# Designing a minibinder against an Arp2/3 subunit

A tyrosine on one of the target's β-strands offers a binder both an aromatic ring to lean against and a backbone to pair with. It belongs to actin-related protein 2/3 complex subunit 1A-like, from Euteleostomi, and its prospective partner is a 67-residue minibinder. Every structure and binding effect here is computed, not measured.

Target sequence: MSLHQFLLEPITCHAWNRDRTQIALSPNNHEVHIYKKNGGQWVKAHELKEHNGHITGIDWAPESDRIVTCGADRNAYVWSQKDGIWKPTLVILRINRAATFVKWSPLENKFAVGSGAQLISVCYFKSEND

Starting binder: GRWYAEDVEDDGAVQLVNVFAKSEAEARRKMARLAERNGLEILGAPERLDEDDGEIDFEFPVRYKRQ

Here is the predicted structure of the unmutated complex.
């Protein structure tokens, strides 16, 4: 997808990395696309294909460089890049409706996922030694 | 390590994961892959829930495998 097509597509949600050299966005489908700025042009570098429904929230953690996504499939995924590949980790949520937003805490050790009225799930990482 | 929602019980508890698919066979294939990638044990047959836009919500009972 060229930058021209990128600007013409409906975008349901998006998030920038720290220096705004990359943007994660969803073009009204089940996927998250990551674009990198290369020589003045935006080039699609990655497709994050794990959700089974619309992406309804994306947030990019500026320090850890992790991405969290949520969707109508009632799931959230934390994405980490390893060896040039974004790898998803499922986060099981106890929600009975589509997720509607996701946001990292400032320390990036937690994130919040919202669904329906008054339902917010706070998610955290638990190491094997806890 | 794993990411957990605070309102979800620890590793020994039954968790519910939803998979949208056009058939139970497709749902089982999707869930099997999801379980393998995420260290989950599938505990039983899915419950067939609401249908949305030609896809059926299948709800699987799962448990985290011991880390």
């Amino acid at each position: 997808m060229s930058l021209h097509q990128f600007l013409l597509e409906p975008i349901t949600c998006h998030a920038w990395n720290r220096d705004r050299t990359q943007i994660a966005l969803s073009p009204n489908n089940h996927e998250v696309h990551i674009y990198k700025k290369n020589g003045g042009q935006w080039v699609k570098a990655h497709e994050l294909k794990e959700h089974n429904g619309h992406i309804t929230g994306i947030d990019w953690a500026p320090e850890s460089d992790r991405i969290v996504t949520c969707g109508a499939d009632r799931n959230a995924y934390v994405w980490s890049q390893k060896d040039g590949i974004w790898k998803p980790t499922l986060v099981i949520l106890r929600i009975n409706r589509a997720a509607t937003f996701v946001k990292w805490s400032p320390l990036e050790n937690k994130f919040a996922v919202g669904s329906g009225a008054q339902l917010i799930s706070v998610c955290y990482f638990k190491s094997e030694n806890d | 390590g794993r990411w957990y929602a605070e309102d979800v019980e620890d590793d020994g508890a039954v968790q519910l994961v939803n998979v949208f698919a056009k058939s139970e066979a497709e749902a089982r294939r999707k869930m099997a892959r999801l379980a393998e990638r995420n260290g989950l044990e599938i505990l039983g047959a899915p419950e067939r829930l609401d249908e949305d836009d030609g896809e059926i919500d299948f709800e699987f009972p799962v448990r985290y495998k011991r880390q």

Each mutant is built from, and compared with, the best design so far, called the parent sequence.

## 1. What does Asp7His do in a binder loop?

Asp7His is predicted to be neutral, so the parent sequence stays. The aspartate only grazes target Arg94 and Ser121. Histidine rests against Ser121 and hydrogen-bonds to the backbone of target Leu93, but these contacts bring no evident advantage.

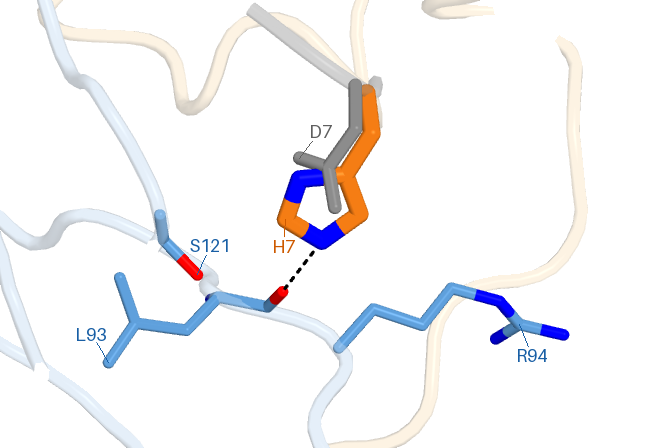
Asp7His beside target Leu93, Arg94 and Ser121, with the old side chain gray, the new one orange and target residues blue. Throughout, dashed lines are the polar contacts of just the one model drawn; a bond that most other predictions lack is treated as absent in the text.

## 2. What about Asp7Gly at the same position?

Asp7Gly is predicted to bind far more tightly and becomes the parent sequence. Glycine itself merely brushes target Arg94. Elsewhere, binder Glu9 gains packing and a hydrogen bond with target Tyr124, and binder Asn18 meets target Asp73, while binder Asn38 loses its hydrogen bond to the target's Leu90 backbone.

Histidine also removes the negative charge, without benefit, so glycine's backbone freedom is the likelier explanation.

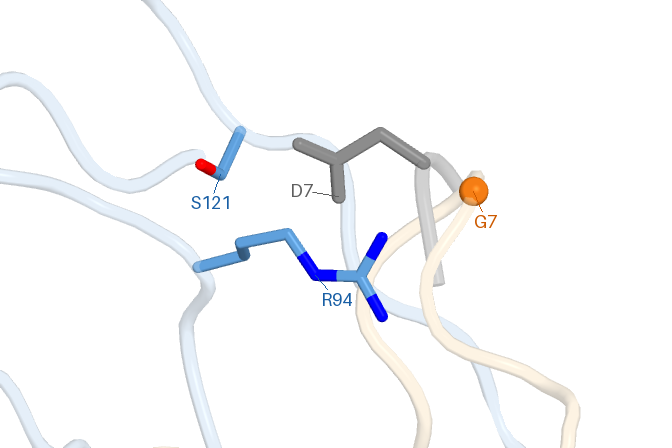
Asp7Gly with target Arg94 and Ser121.

## 3. How does Trp3Lys fare in the first strand?

Trp3Lys is a far poorer predicted binder and is dropped. The tryptophan lies in a largely hydrophobic target patch that includes Val78, Val91, Trp104, Phe111, Tyr124 and Phe125. A charged lysine probably suits this surface badly, although the mutant cannot be placed reliably enough to describe its contacts.

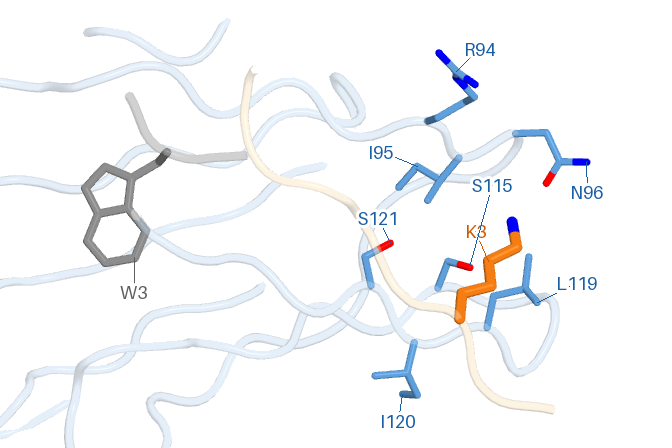
Trp3Lys, superimposed on the earlier design's pose, with target Arg94, Ile95, Asn96, Ser115, Leu119, Ile120 and Ser121.

## 4. What comes of Val8Tyr in the loop?

Val8Tyr is predicted to be beneficial and is carried forward. Both side chains lie against target Arg94, but an aromatic ring may offer arginine's flat, charged end a better surface. Binder Gln15 also comes to rest on that arginine, and binder Glu6 gains a salt bridge to target Lys110.

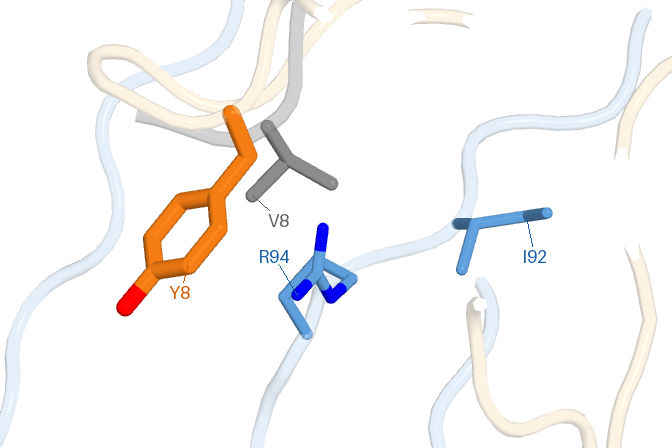
Val8Tyr near target Ile92 and Arg94.

## 5. What happens when Tyr4Asp comes with Arg37Asn?

Together, Tyr4Asp and Arg37Asn are predicted to be strongly deleterious, and neither is kept. In the binder's first strand, Asp4 preserves backbone pairing with target Tyr124 but trades packing against target Lys126 for a salt bridge to target Arg94. In the binder's helix, Asn37 loses arginine's salt bridge to target Glu50.

Target Lys126 also gains a salt bridge with binder Asp11, but now sits near the like charge of binder Arg2. The damage cannot be assigned to either mutation alone.

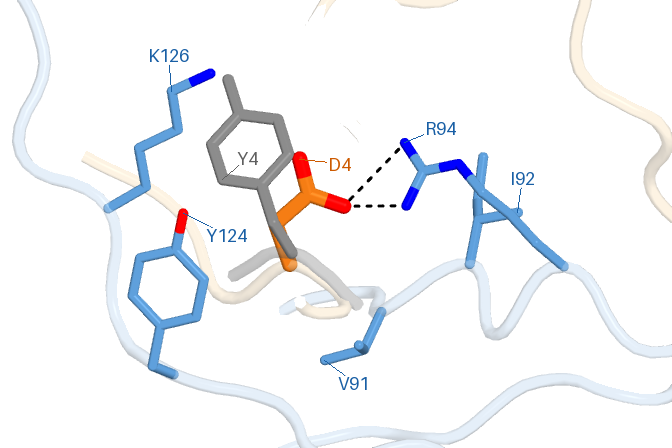
Tyr4Asp among target Val91, Ile92, Arg94, Tyr124 and Lys126.

## 6. How do Phe20Trp and Met31Ile work together?

The mutant with Phe20Trp and Met31Ile is a better predicted binder, and both mutations enter the parent sequence. In the binder's second strand, tryptophan retains phenylalanine's backbone pairing with target Asn52 and its packing against target Gly53, Ala72 and Asp73. It adds packing against Asn52 and a hydrogen bond to the Ala72 backbone, which a phenyl ring cannot donate.

Binder Ala5 also meets target Leu93, and binder Gln15 hydrogen-bonds to target Arg94. Helix position 31 makes no lasting target contact with either side chain, but the two mutations' contributions are not separated.

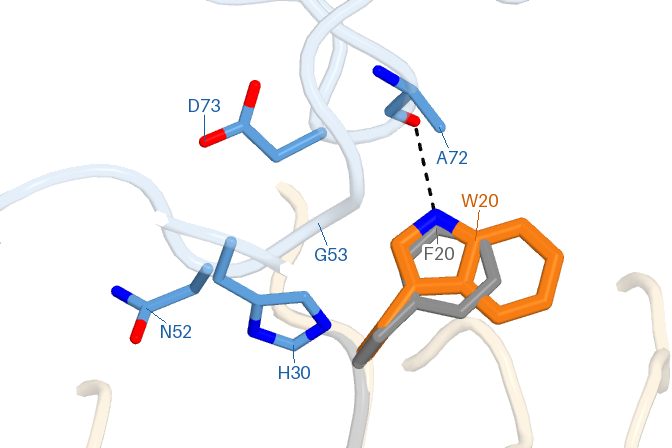
Phe20Trp with target His30, Asn52, Gly53, Ala72 and Asp73.

## 7. What does Glu6Pro do just past the first strand?

Glu6Pro is predicted to bind more weakly and is set aside. Glutamate makes a backbone hydrogen bond with target Val122 and lies against both Val122 and Tyr124. Proline keeps only the Val122 packing, plausibly because it has no backbone NH to donate. New contacts from binder Tyr4 to target Tyr124 and binder Val14 to target Arg94 apparently do not compensate.

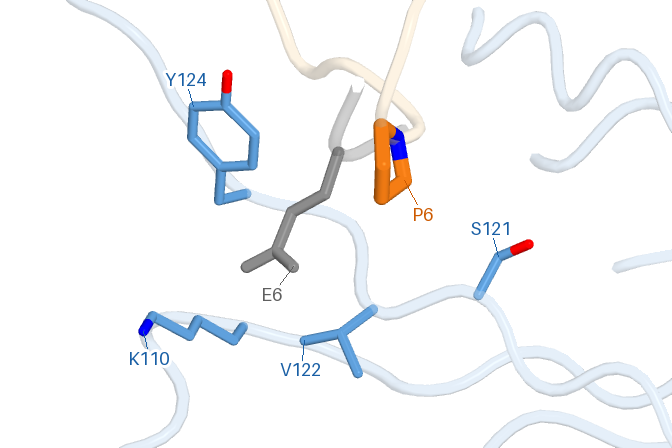
Glu6Pro beside target Lys110, Ser121, Val122 and Tyr124.

## 8. Does Gly1Val matter at the binder's N-terminus?

Gly1Val is predicted to be strongly deleterious, so glycine stays. Glycine skims target Phe125 through Glu128, whereas valine settles against Phe125. The contacts do not explain so large a penalty, though a branched side chain might constrain the start of the strand.

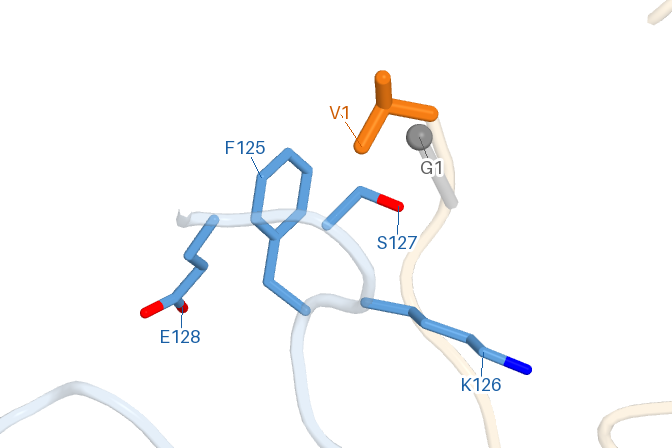
Gly1Val with target Phe125, Lys126, Ser127 and Glu128.

## 9. What follows from combining Tyr4Val and Val19Ala?

Tyr4Val with Val19Ala leaves predicted binding about the same, and the parent sequence stands. Binder Val4 keeps the backbone bond to target Tyr124 and packs against both Tyr124 and Lys126. Binder Ala19, in the second strand, still touches target Asn52. Some contacts elsewhere disappear, including binder Ala5 with target Leu93, yet position 4 seems able to manage without a ring.

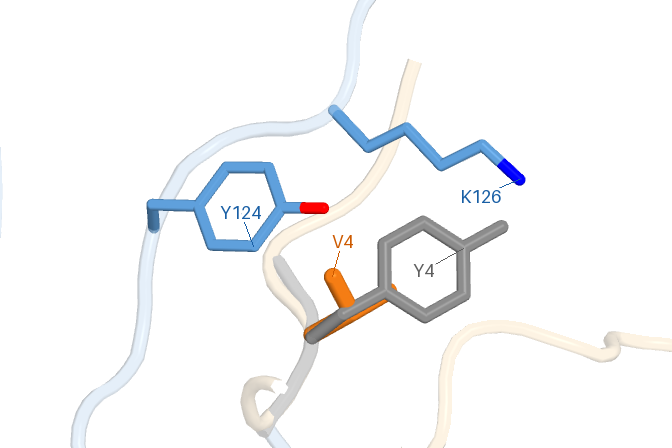
Tyr4Val alongside target Tyr124 and Lys126.

## 10. How does the helix respond to Leu34Lys?

Leu34Lys gives a poorer predicted binder and is not retained. Leucine only lightly contacts target Asn52, Asn75, Tyr77 and Leu90. Lysine hydrogen-bonds to Asn52, Tyr77 and the target's Glu50 backbone. Those bonds may not repay the cost of stripping water from its charged end.

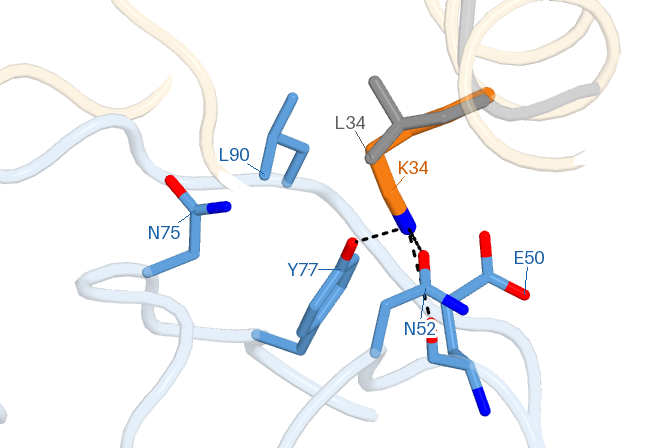
Leu34Lys among target Glu50, Asn52, Asn75, Tyr77 and Leu90.

## 11. What does Tyr4Glu do on its own?

Tyr4Glu is predicted to bind far more weakly and is discarded. Glutamate preserves the backbone bond to target Tyr124 and the packing against target Lys126. However, binder Glu9 loses its hold on Tyr124, and binder Ala5 leaves target Leu93.

Both mutants with an acid at position 4 fare badly, unlike the one with valine. The position may prefer an uncharged, strand-forming residue, perhaps because the adjoining binder loop is already acidic.

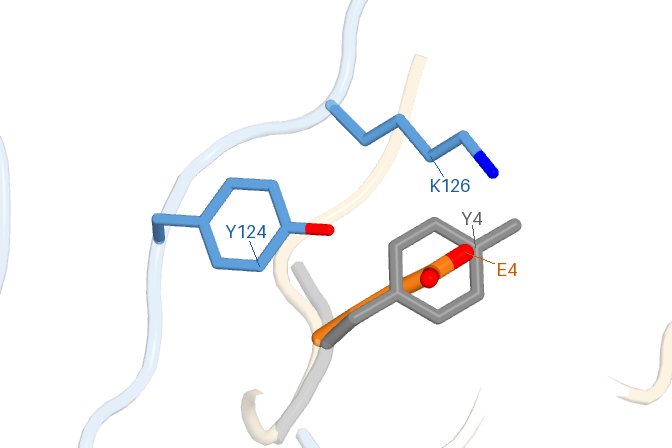
Tyr4Glu with target Tyr124 and Lys126.

## 12. How does Trp3Val compare with the parent sequence?

Trp3Val is a much poorer predicted binder, so tryptophan remains. Valine still reaches target Val78, Val91, Phe111, Tyr124 and Phe125, but loses Thr89, Trp104, Asn109 and Cys123. Taken with the lysine result, this suggests that the patch needs a side chain that is large as well as hydrophobic.

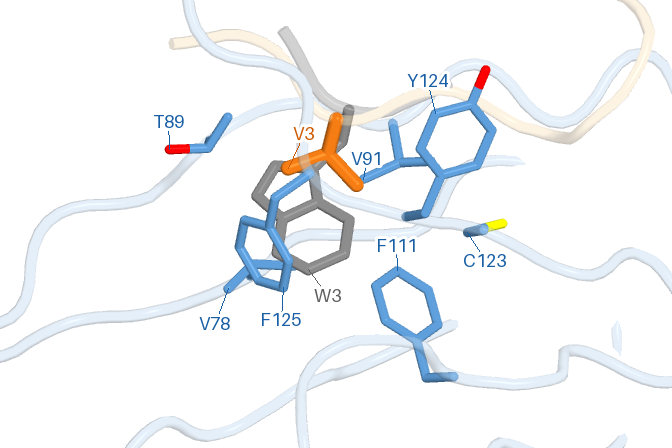
Trp3Val with target Val78, Thr89, Val91, Phe111, Cys123, Tyr124 and Phe125.

## 13. What if Glu6Pro is paired with Ala45Pro?

Glu6Pro plus Ala45Pro is predicted to be deleterious, and the pair is dropped. Binder Pro6 again loses the backbone bond to target Val122 and the packing against target Tyr124. Binder position 45, in a loop, has no persistent target contact before or after. Since Glu6Pro alone behaves similarly, it probably accounts for the result.

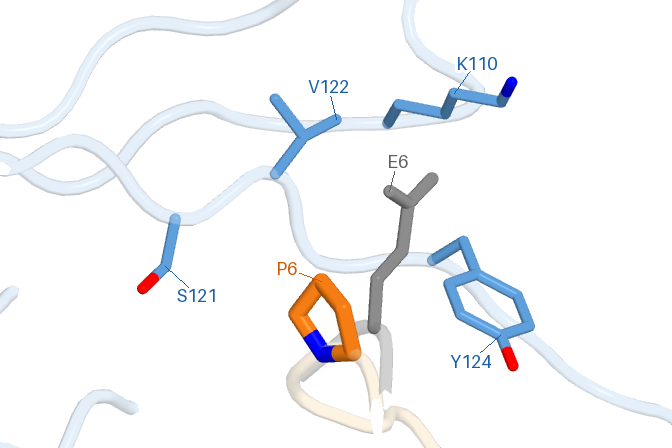
Glu6Pro in the double mutant, with target Lys110, Ser121, Val122 and Tyr124.

## 14. What is the effect of Glu59Met in the fifth strand?

Glu59Met is predicted to be neutral and is not adopted. Glutamate forms a salt bridge with target Arg74, while methionine makes no sustained target contact. The bridge appears dispensable, perhaps because binder Asp57 also pairs with that arginine.

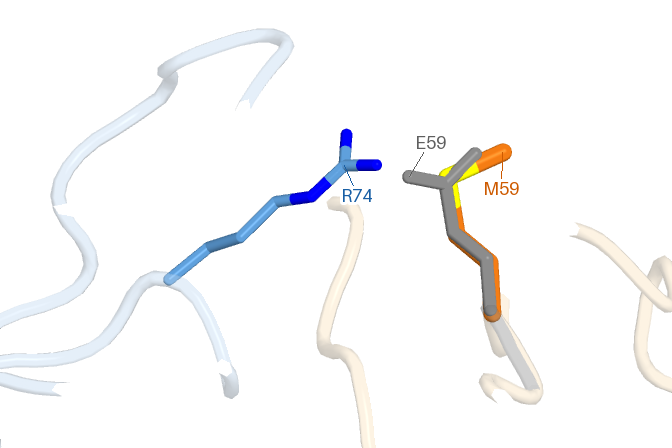
Glu59Met and target Arg74.

## 15. What does Trp20Thr change in the second strand?

Trp20Thr is predicted to bind far more weakly and is rejected. Threonine hardly reaches target Asn52, giving up tryptophan's hydrogen bonds and its packing against target Gly53, Ala72 and Asp73. Binder Asn18 and Asn38 gain hydrogen bonds elsewhere, evidently to little avail. Phenylalanine and tryptophan both cover this surface, which suggests that it favors a broad ring.

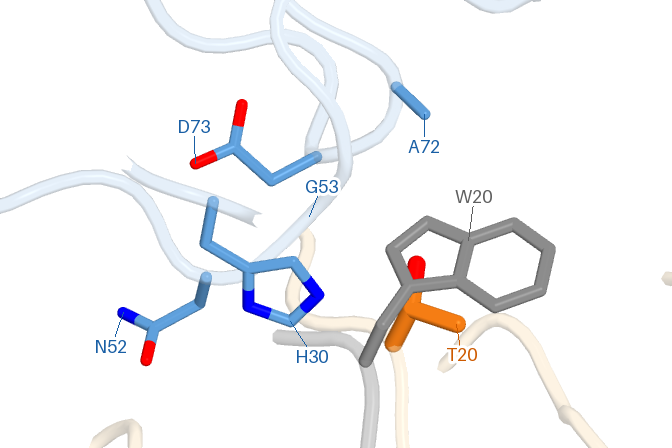
Trp20Thr with target His30, Asn52, Gly53, Ala72 and Asp73.

## 16. Does Leu49Ala make a difference in the fourth strand?

Leu49Ala is predicted to bind about as tightly as the parent sequence, which is retained. Leucine and alanine both make only glancing contact with target Arg74, so there is probably little to lose.

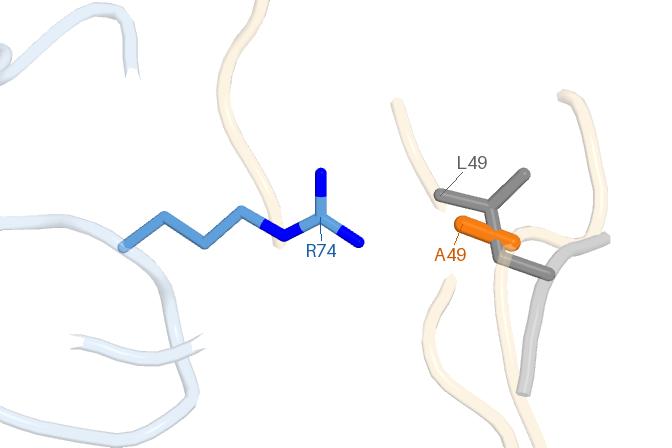
Leu49Ala and target Arg74.

## What does this target want from a binder?

The best design carries Asp7Gly, Val8Tyr, Phe20Trp and Met31Ile. It is a far better predicted binder than the starting design, and its interface is modelled with confidence.

Final sequence: GRWYAEGYEDDGAVQLVNVWAKSEAEARRKIARLAERNGLEILGAPERLDEDDGEIDFEFPVRYKRQ

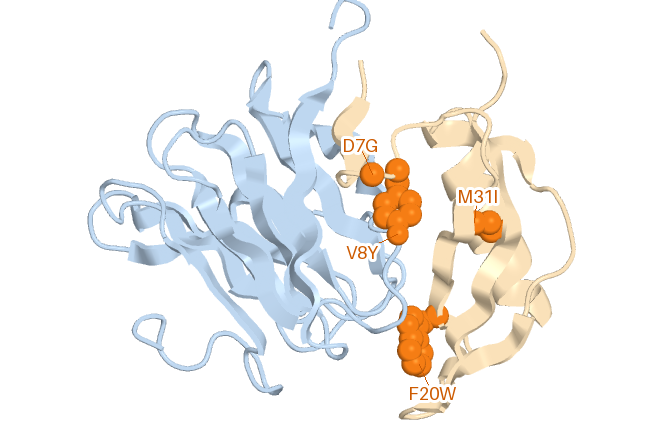
The final complex, with the target pale blue, the binder pale orange and side chains that differ from the start as orange spheres.

The predictions favor two large aromatic anchors. Binder Trp3 covers the hydrophobic patch around target Val91, Trp104 and Phe111, while binder Trp20 lies across the target loops bearing Gly53 and Ala72. They also favor backbone pairing from binder positions 2, 4 and 6 to target Lys126, Tyr124 and Val122, with an uncharged residue at 4 and a backbone NH at 6. Around that stretch, the preferred binder residues are glycine at 1 and 7 and tyrosine at 8, facing target Arg94.

The same predictions argue against shrinking either anchor, and against valine at binder position 1, lysine at 3 or 34, an acid at 4 and proline at 6. Positions 49 and 59 look more forgiving. An added hydrogen bond or salt bridge does not by itself mean tighter predicted binding, so keeping the anchors and the strand pairing comes first.